# Minibinder mutations against DNA-3-methyladenine glycosylase I from Chloroflexota

Target sequence: MPEMSAPEQIEPKSLGDYLEVMSKAVFQSGMSWRVVNAKWPTIREAMREFDVHAIATLSEADLEDLAQDTRVIRNRRKLAAIVSNAQRIIDLDDCRPSAKVGHIWA

Starting binder: DDDDEDDEEIAKMQEEAAKEFAPSKKLSKVKDVVKLASSPDMDLYRFSLSATDNGVTSPVWFLALAIKNKDGSIEIVIFEIEN

Co-folded model of the target and the binder:
């Protein structure tokens, strides 16, 4: 049964794979998973194929344009969360200090 | 007794999530924990949280994404679920 299946765990090949999985979870929250999954190819296209740096640098004007774009789920708060997640992923990747273990994971 | 590590990890994720709410909200429920991604460098978890503001009876639901780093440290990112 489709409802009994958990989402398959992925083996990420890039930071973009993490962002894509996180973004799907954000879009799916509180709505039909079937709708989100059916739109996913067009969402990926509109979201720059989840290129982490491209997403992290989206401006407020870009977010407003996306919030009006029928290719995505038009929810401004979810779109902003995806940008915030991209920035956080970059920060985690950039902040891997060789000398301080706890700092890199903040 | 050697399988307690998974329960301990979930408890750590709950503790980190509770810190994100303190002191303004109280975490009340955690559910639907699932691992979305795994690599040698980090794991990604998704779960649902409910929390209540002080003096409010109706909980608000949140999506939580937890990043478990190679050293076992956990970072939580929480988003309110819109209704």
């Amino acid at each position: 049964m489709p409802e009994m299946s958990a989402p398959e765990q992925i083996e990420p090949k890039s930071l973009g794979d993490y962002l894509e999985v996180m973004s799907k979870a954000v879009f799916q929250s509180g709505m039909s998973w079937r709708v989100v999954n059916a739109k996913w190819p067009t969402i990926r296209e509109a979201m720059r194929e989840f290129d982490v740096h491209a997403i992290a640098t989206l401006s407020e004007a870009d977010l407003e344009d996306l919030a009006q774009d029928t290719r995505v789920i038009r929810n401004r708060r979810k779109l902003a969360a995806i940008v915030s997640n991209a920035q956080r992923i970059i920060d985690l990747d950039d902040c891997r200090p060789s000398a301080k273990v706890g700092h890199i994971w903040a | 007794d050697d399988d307690d590590e998974d329960d301990e990890e979930i408890a750590k994720m709950q503790e980190e999530a509770a810190k994100e709410f303190a002191p303004s909200k109280k975490l009340s429920k955690v559910k639907d924990v699932v691992k979305l991604a795994s690599s040698p460098d980090m794991d990604l978890y998704r779960f649902s949280l409910s929390a209540t503001d002080n003096g409010v009876t109706s909980p608000v639901w949140f999506l939580a994404l937890a990043i478990k780093n190679k050293d076992g440290s956990i970072e939580i990112v929480i988003f309110e679920i819109e209704n």

All structures and outcomes here were computed, and none was measured in a lab.

## The binder's strands and C-terminal loop

The first candidate was L44I, in strand 2, where Leu44 packed against the target's Tyr18 and Met22. Summary for L44I: a neutral change in predicted binding. Isoleucine kept both contacts, so either hydrophobic shape seemed to fit. The starting binder remained the working design, which only a predicted gain would replace.

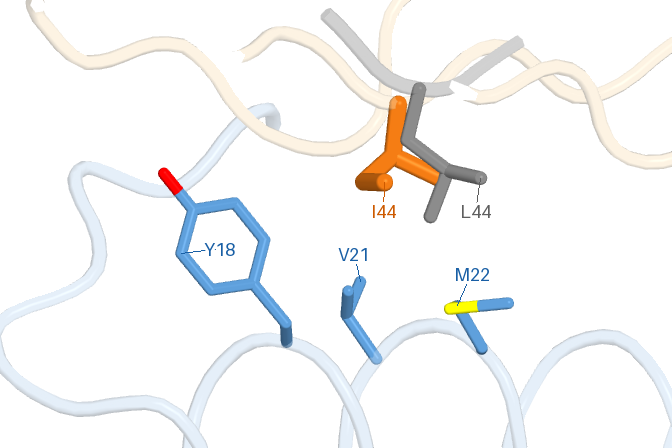
L44I beside the target's Tyr18, Val21 and Met22, with the old side chain gray, the new one orange and target residues blue. In every panel, a dashed line is a polar contact in that particular model; some don't hold up in repeat predictions, and the text doesn't count them.

I81V shortened a C-terminal loop residue that rested on the target's Ser29. My read on I81V: probably no real difference in predicted affinity. Valine still reached Ser29, suggesting the extra carbon added little.

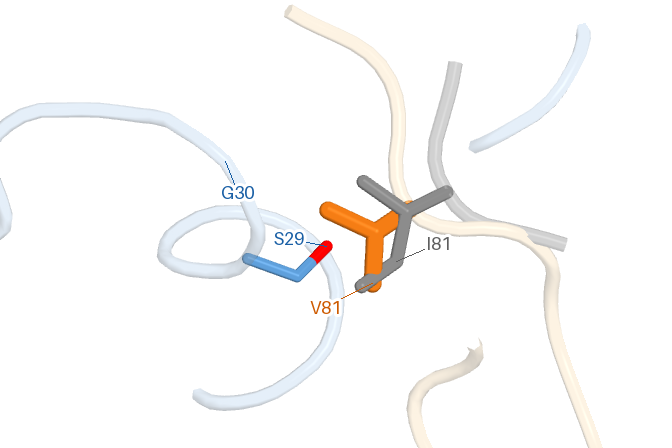
I81V with the target's Ser29 and Gly30.

The binder was changed by K35R in strand 1, where lysine lay against the target's Gln9. What followed for modelled binding was no net effect. Arginine hydrogen-bonded to Gln9, perhaps replacing one modest contact with another.

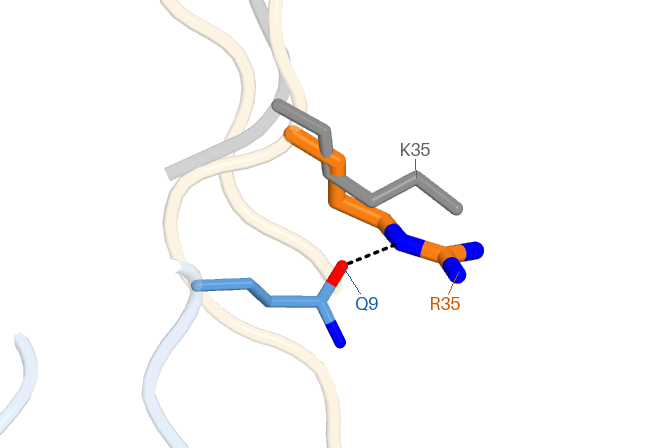
K35R with the target's Gln9.

Next came S38D+L44K+S73E. Ser38 shared a backbone hydrogen bond with the target's Ile10, Leu44 covered its Tyr18 and Met22, and Ser73 had no lasting contact. Summary: a large predicted setback. No reliable binding arrangement emerged. Burying lysine's charge in a hydrophobic patch was a plausible cause, though no mutation was isolated.

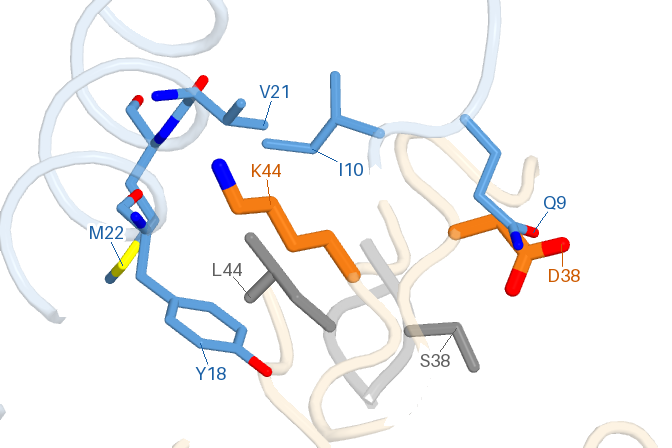
L44K and S38D laid onto the earlier pose, with the target's Gln9, Ile10, Tyr18, Val21 and Met22.

M42G removed a strand 2 side chain that packed on the target's Tyr18, at a position whose backbone also hydrogen-bonded to that tyrosine. My read: probably a large loss in predicted affinity. The binder could no longer be placed with confidence. Glycine likely left the ring uncovered and loosened the strand.

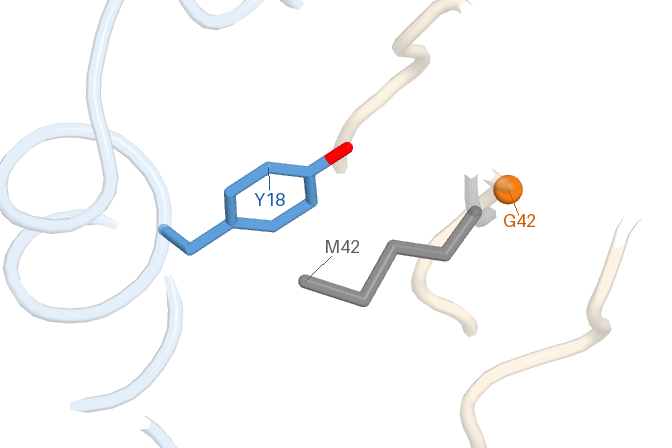
M42G laid onto the earlier pose, with the target's Tyr18.

The binder was changed by L65M in strand 3, where leucine touched the target's Met22. Modelled binding showed no net effect. Methionine, similarly hydrophobic, kept that contact, although the binder's Leu63 and Ile81 left the target's Ser29.

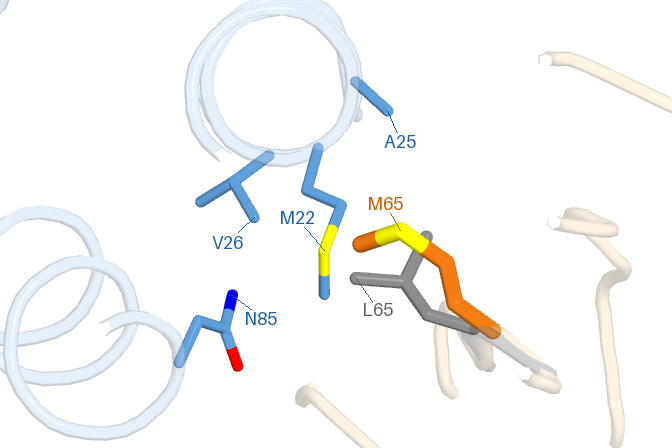
L65M with the target's Met22, Ala25, Val26 and Asn85.

L36N+A37L+F79W altered strands 1 and 4. Leu36 had paired backbones with the target's Ile10 and touched its Val21. Ala37 had nestled among the target's Ile10, Pro12 and Tyr18, and Phe79 had met its Ala81 and Asn85. Summary: a large predicted setback. No dependable complex was found. Polarity at 36 or extra bulk at 37 or 79 could each have been responsible.

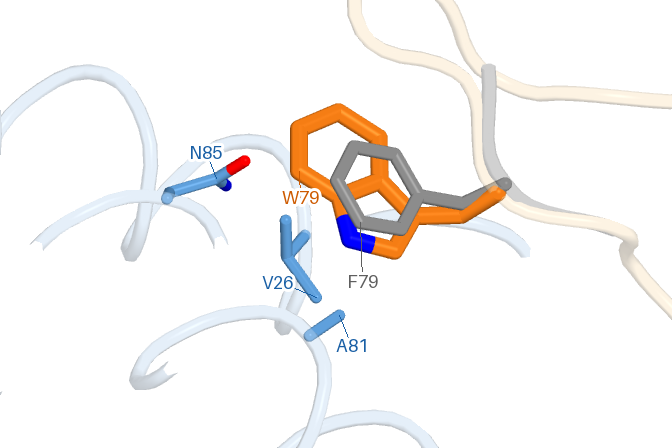
F79W laid onto the earlier pose, with the target's Val26, Ala81 and Asn85.

In N69S+E80L+I81S, Asn69 had lacked a steady partner, Glu80 had formed a salt bridge with the target's Arg77, and Ile81 had touched its Ser29. My read: probably no real difference in predicted affinity. The binder shifted, with Leu80 and Ser81 only grazing the target, so the old contacts looked dispensable.

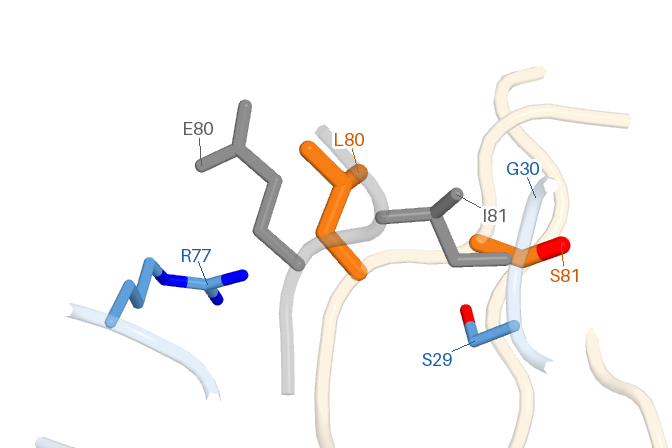
E80L and I81S with the target's Ser29, Gly30 and Arg77.

The binder was changed by M42R, replacing the methionine on the target's Tyr18. No net effect on binding was predicted. Arginine preserved the packing and the backbone hydrogen bond, its long aliphatic stem presumably supplying the cover that glycine could not.

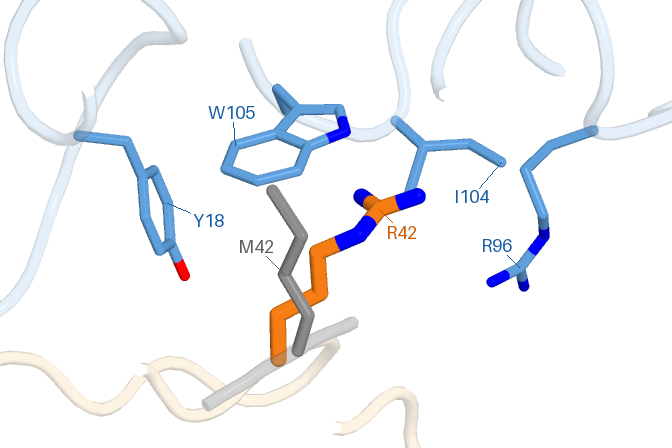
M42R with the target's Tyr18, Arg96, Ile104 and Trp105.

## Strands 1 and 2

S38K replaced the serine whose backbone bonded to the target's Ile10. Summary: a large predicted improvement, and the new working design. Lys38 kept that bond and packed on the target's Gln9. The binder shifted, bringing its Met42 onto the target's Trp105, Leu63 onto Met22 and Leu65 onto Tyr18, while its Glu75 lost a salt bridge to the target's Arg88. Better hydrophobic seating may have explained the gain.

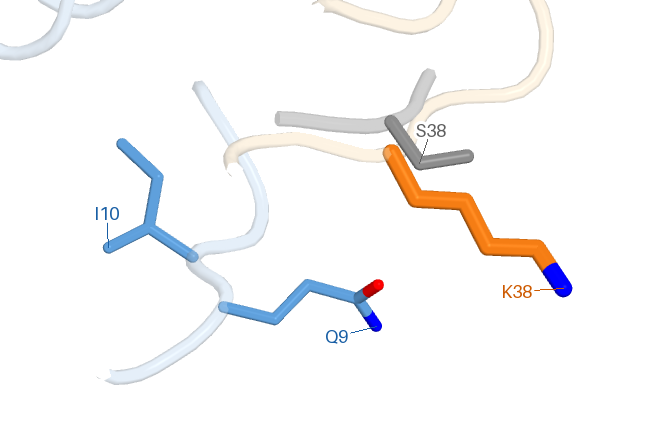
S38K with the target's Gln9 and Ile10.

R46M changed a strand 2 arginine that now leaned on the target's Trp33. My read: probably a gain in predicted affinity, so it was carried forward. Methionine kept the contact, plausibly fitting the ring without the cost of burying a charge. The binder's Asp41 also moved from the target's Ile104 to Val101 and the Gly102 backbone.

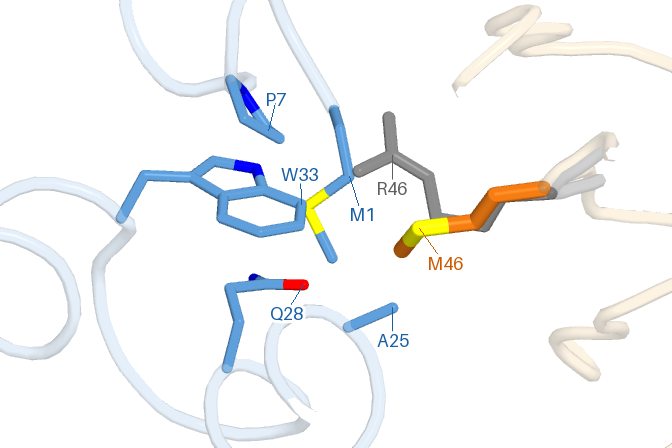
R46M with the target's Ala25, Gln28 and Trp33.

## Strands 3 and 4 and the loops

The binder was changed by I78V+F79G+E82P. Ile78 had made a backbone hydrogen bond to the target's Arg88, and Phe79 had packed on its Met22, Asn85, Arg88, Ile89 and Leu92. Glu82 had made a backbone bond to the target's Ser29 and touched its Arg77. What followed for modelled binding was no net effect. The binder shifted, Val78 and Gly79 disengaged, and Pro82 settled on the target's Arg77, Lys78 and Ala81, perhaps compensating. The mutations were not kept.

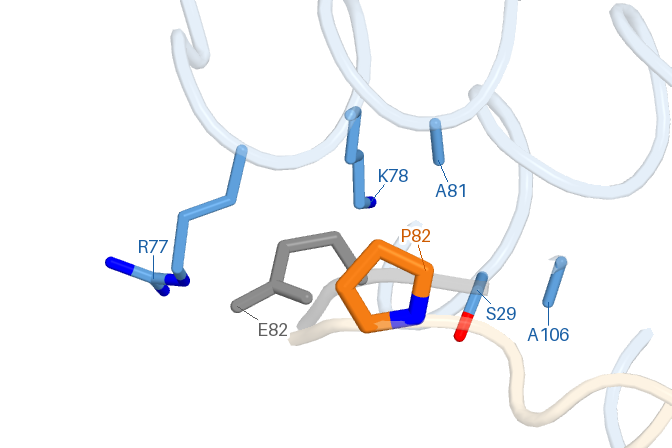
E82P with the target's Ser29, Arg77, Lys78 and Ala81.

L63N replaced the strand 3 leucine on the target's Met22. Summary: a large predicted setback. In a shifted pose, Asn63 hydrogen-bonded to the target's Ser29, while the binder's Met46 left the target's Trp33 and Leu65 left its Tyr18. The damage may have come from this wider rearrangement more than from asparagine's polarity itself.

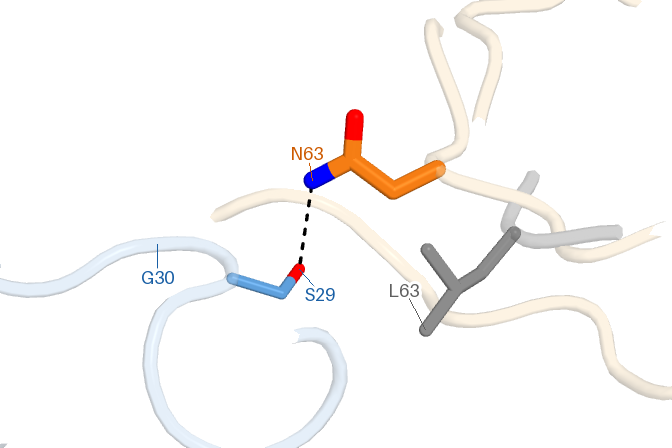
L63N with the target's Ser29 and Gly30, the old binder laid onto the new pose.

P40Q+I67L+E82Q changed a loop proline on the target's His103, an isoleucine that brushed its Leu92, and the glutamate by its Ser29 and Arg77. My read: probably a loss in predicted affinity. Gln40 found no stable partner, Leu67 met the target's Arg96, and Gln82 its Ala81. The binder's Asp41 and Met42 lost contacts with the target's C-terminal loop, possibly because proline had stiffened that turn.

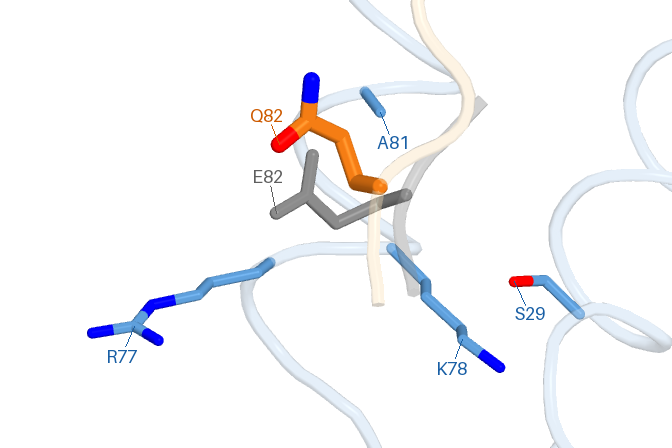
E82Q with the target's Ser29, Arg77, Lys78 and Ala81.

The binder was changed by S39V+E80F+E82D. Ser39 had hydrogen-bonded to the target's Tyr18, Glu80 had touched its Ala81 and bonded to Ser84 and Asn85, and Glu82 had met its Ser29 and Arg77. What followed for modelled binding was impairment. Val39 touched the target's Pro12, Phe80 kept only the backbone bond to Asn85, and Asp82 made little contact. The lost side-chain hydrogen bonds were a possible cause.

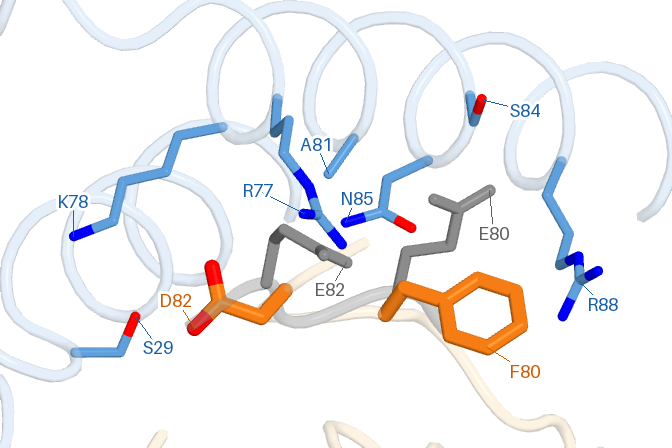
E80F and E82D with the target's Ser29, Arg77, Ser84 and Asn85.

L63V+E75D+E80M altered the leucine on the target's Met22, a glutamate now salt-bridged to its Arg96, and the glutamate by its Ala81, Ser84 and Asn85. Summary: a predicted setback. Val63 and Asp75 kept their partners, but Met80 retained only the backbone bond to Asn85. Both losing candidates that replaced Glu80 gave up the bond to the target's Ser84, a suggestive but unisolated link.

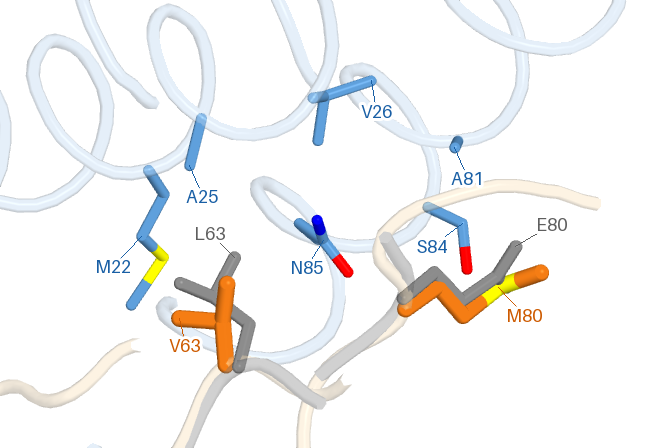
E80M and L63V with the target's Met22, Ala81, Ser84 and Asn85.

E75F replaced the strand 4 glutamate paired with the target's Arg96. My read: probably no real difference in predicted affinity, so Glu75 stayed. Phenylalanine packed on Arg96, and an aromatic contact apparently served as well as the salt bridge.

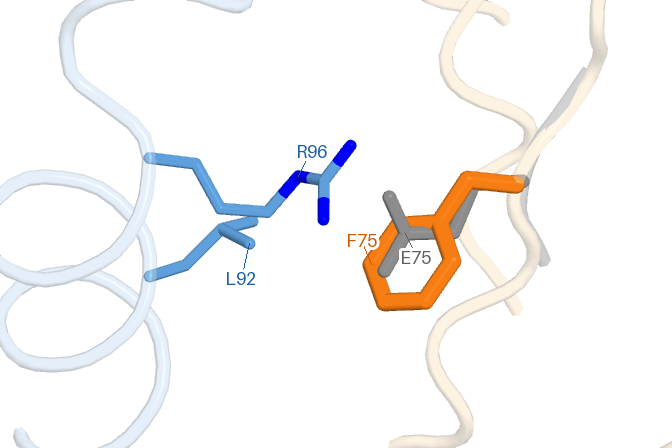
E75F with the target's Leu92 and Arg96.

The binder was changed by E82D alone, shortening the acid beside the target's Ser29 and Arg77. No net effect on binding was predicted, and it was not kept. Aspartate hydrogen-bonded to Ser29 but left Arg77. This pointed to S39V or E80F as likelier causes of the earlier loss.

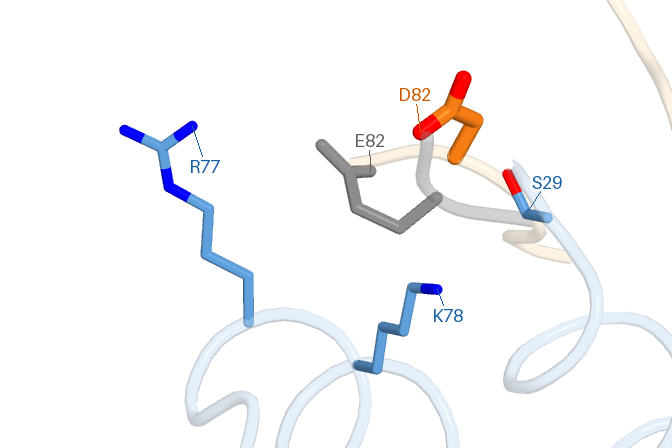
E82D with the target's Ser29, Arg77 and Lys78.

Y45W+L63N+E82P combined changes to a strand 2 tyrosine without steady target contact, the leucine on the target's Met22, and the glutamate by its Ser29 and Arg77. Summary: a predicted improvement, which became the working design. Trp45 stayed off the target, Asn63 packed on Met22, and Pro82 lay on the target's Lys78 and Ala81. The binder's Leu44, Met46 and Ile81 gained contacts with the target's Val21, Ala25 and Val26, respectively. Its companions may have preserved the pose that L63N alone disturbed, but no single mutation could be credited.

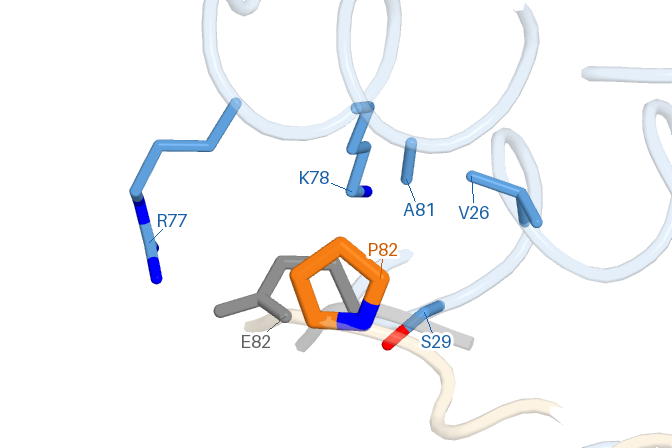
E82P with the target's Val26, Ser29, Arg77, Lys78 and Ala81.

## The whole interface

The best design carried S38K+Y45W+R46M+L63N+E82P and was predicted to bind far better than the start, with a confidently modelled interface.

Its sequence: DDDDEDDEEIAKMQEEAAKEFAPSKKLSKVKDVVKLAKSPDMDLWMFSLSATDNGVTSPVWFNALAIKNKDGSIEIVIFEIPN

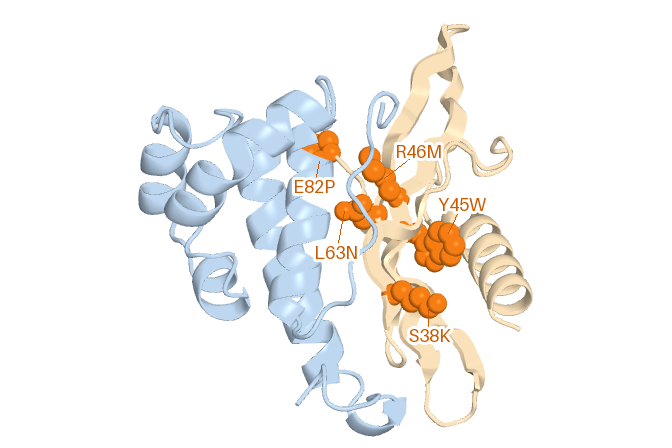
The final complex, with the target pale blue, the binder pale orange and the changed side chains as orange spheres.

The predictions favored a binder whose positions 36 and 38 paired backbones with the target's Ile10, with lysine at 38 and, less certainly, a small residue at 37 and serine at 39. The target's Tyr18, Val21 and Met22 were suited by a long side chain at binder position 42 and hydrophobic ones at 44 and 65, and its Trp33 by methionine at 46. Binder positions 35, 75, 81 and 82 were more forgiving.

The predictions argued against glycine at 42 and against asparagine at 63 without its companion mutations. Combined mutations also cast doubt on lysine at 44, asparagine at 36, extra bulk at 37 or 79, and losing Pro40, Ser39 or, once Lys38 was present, Glu80.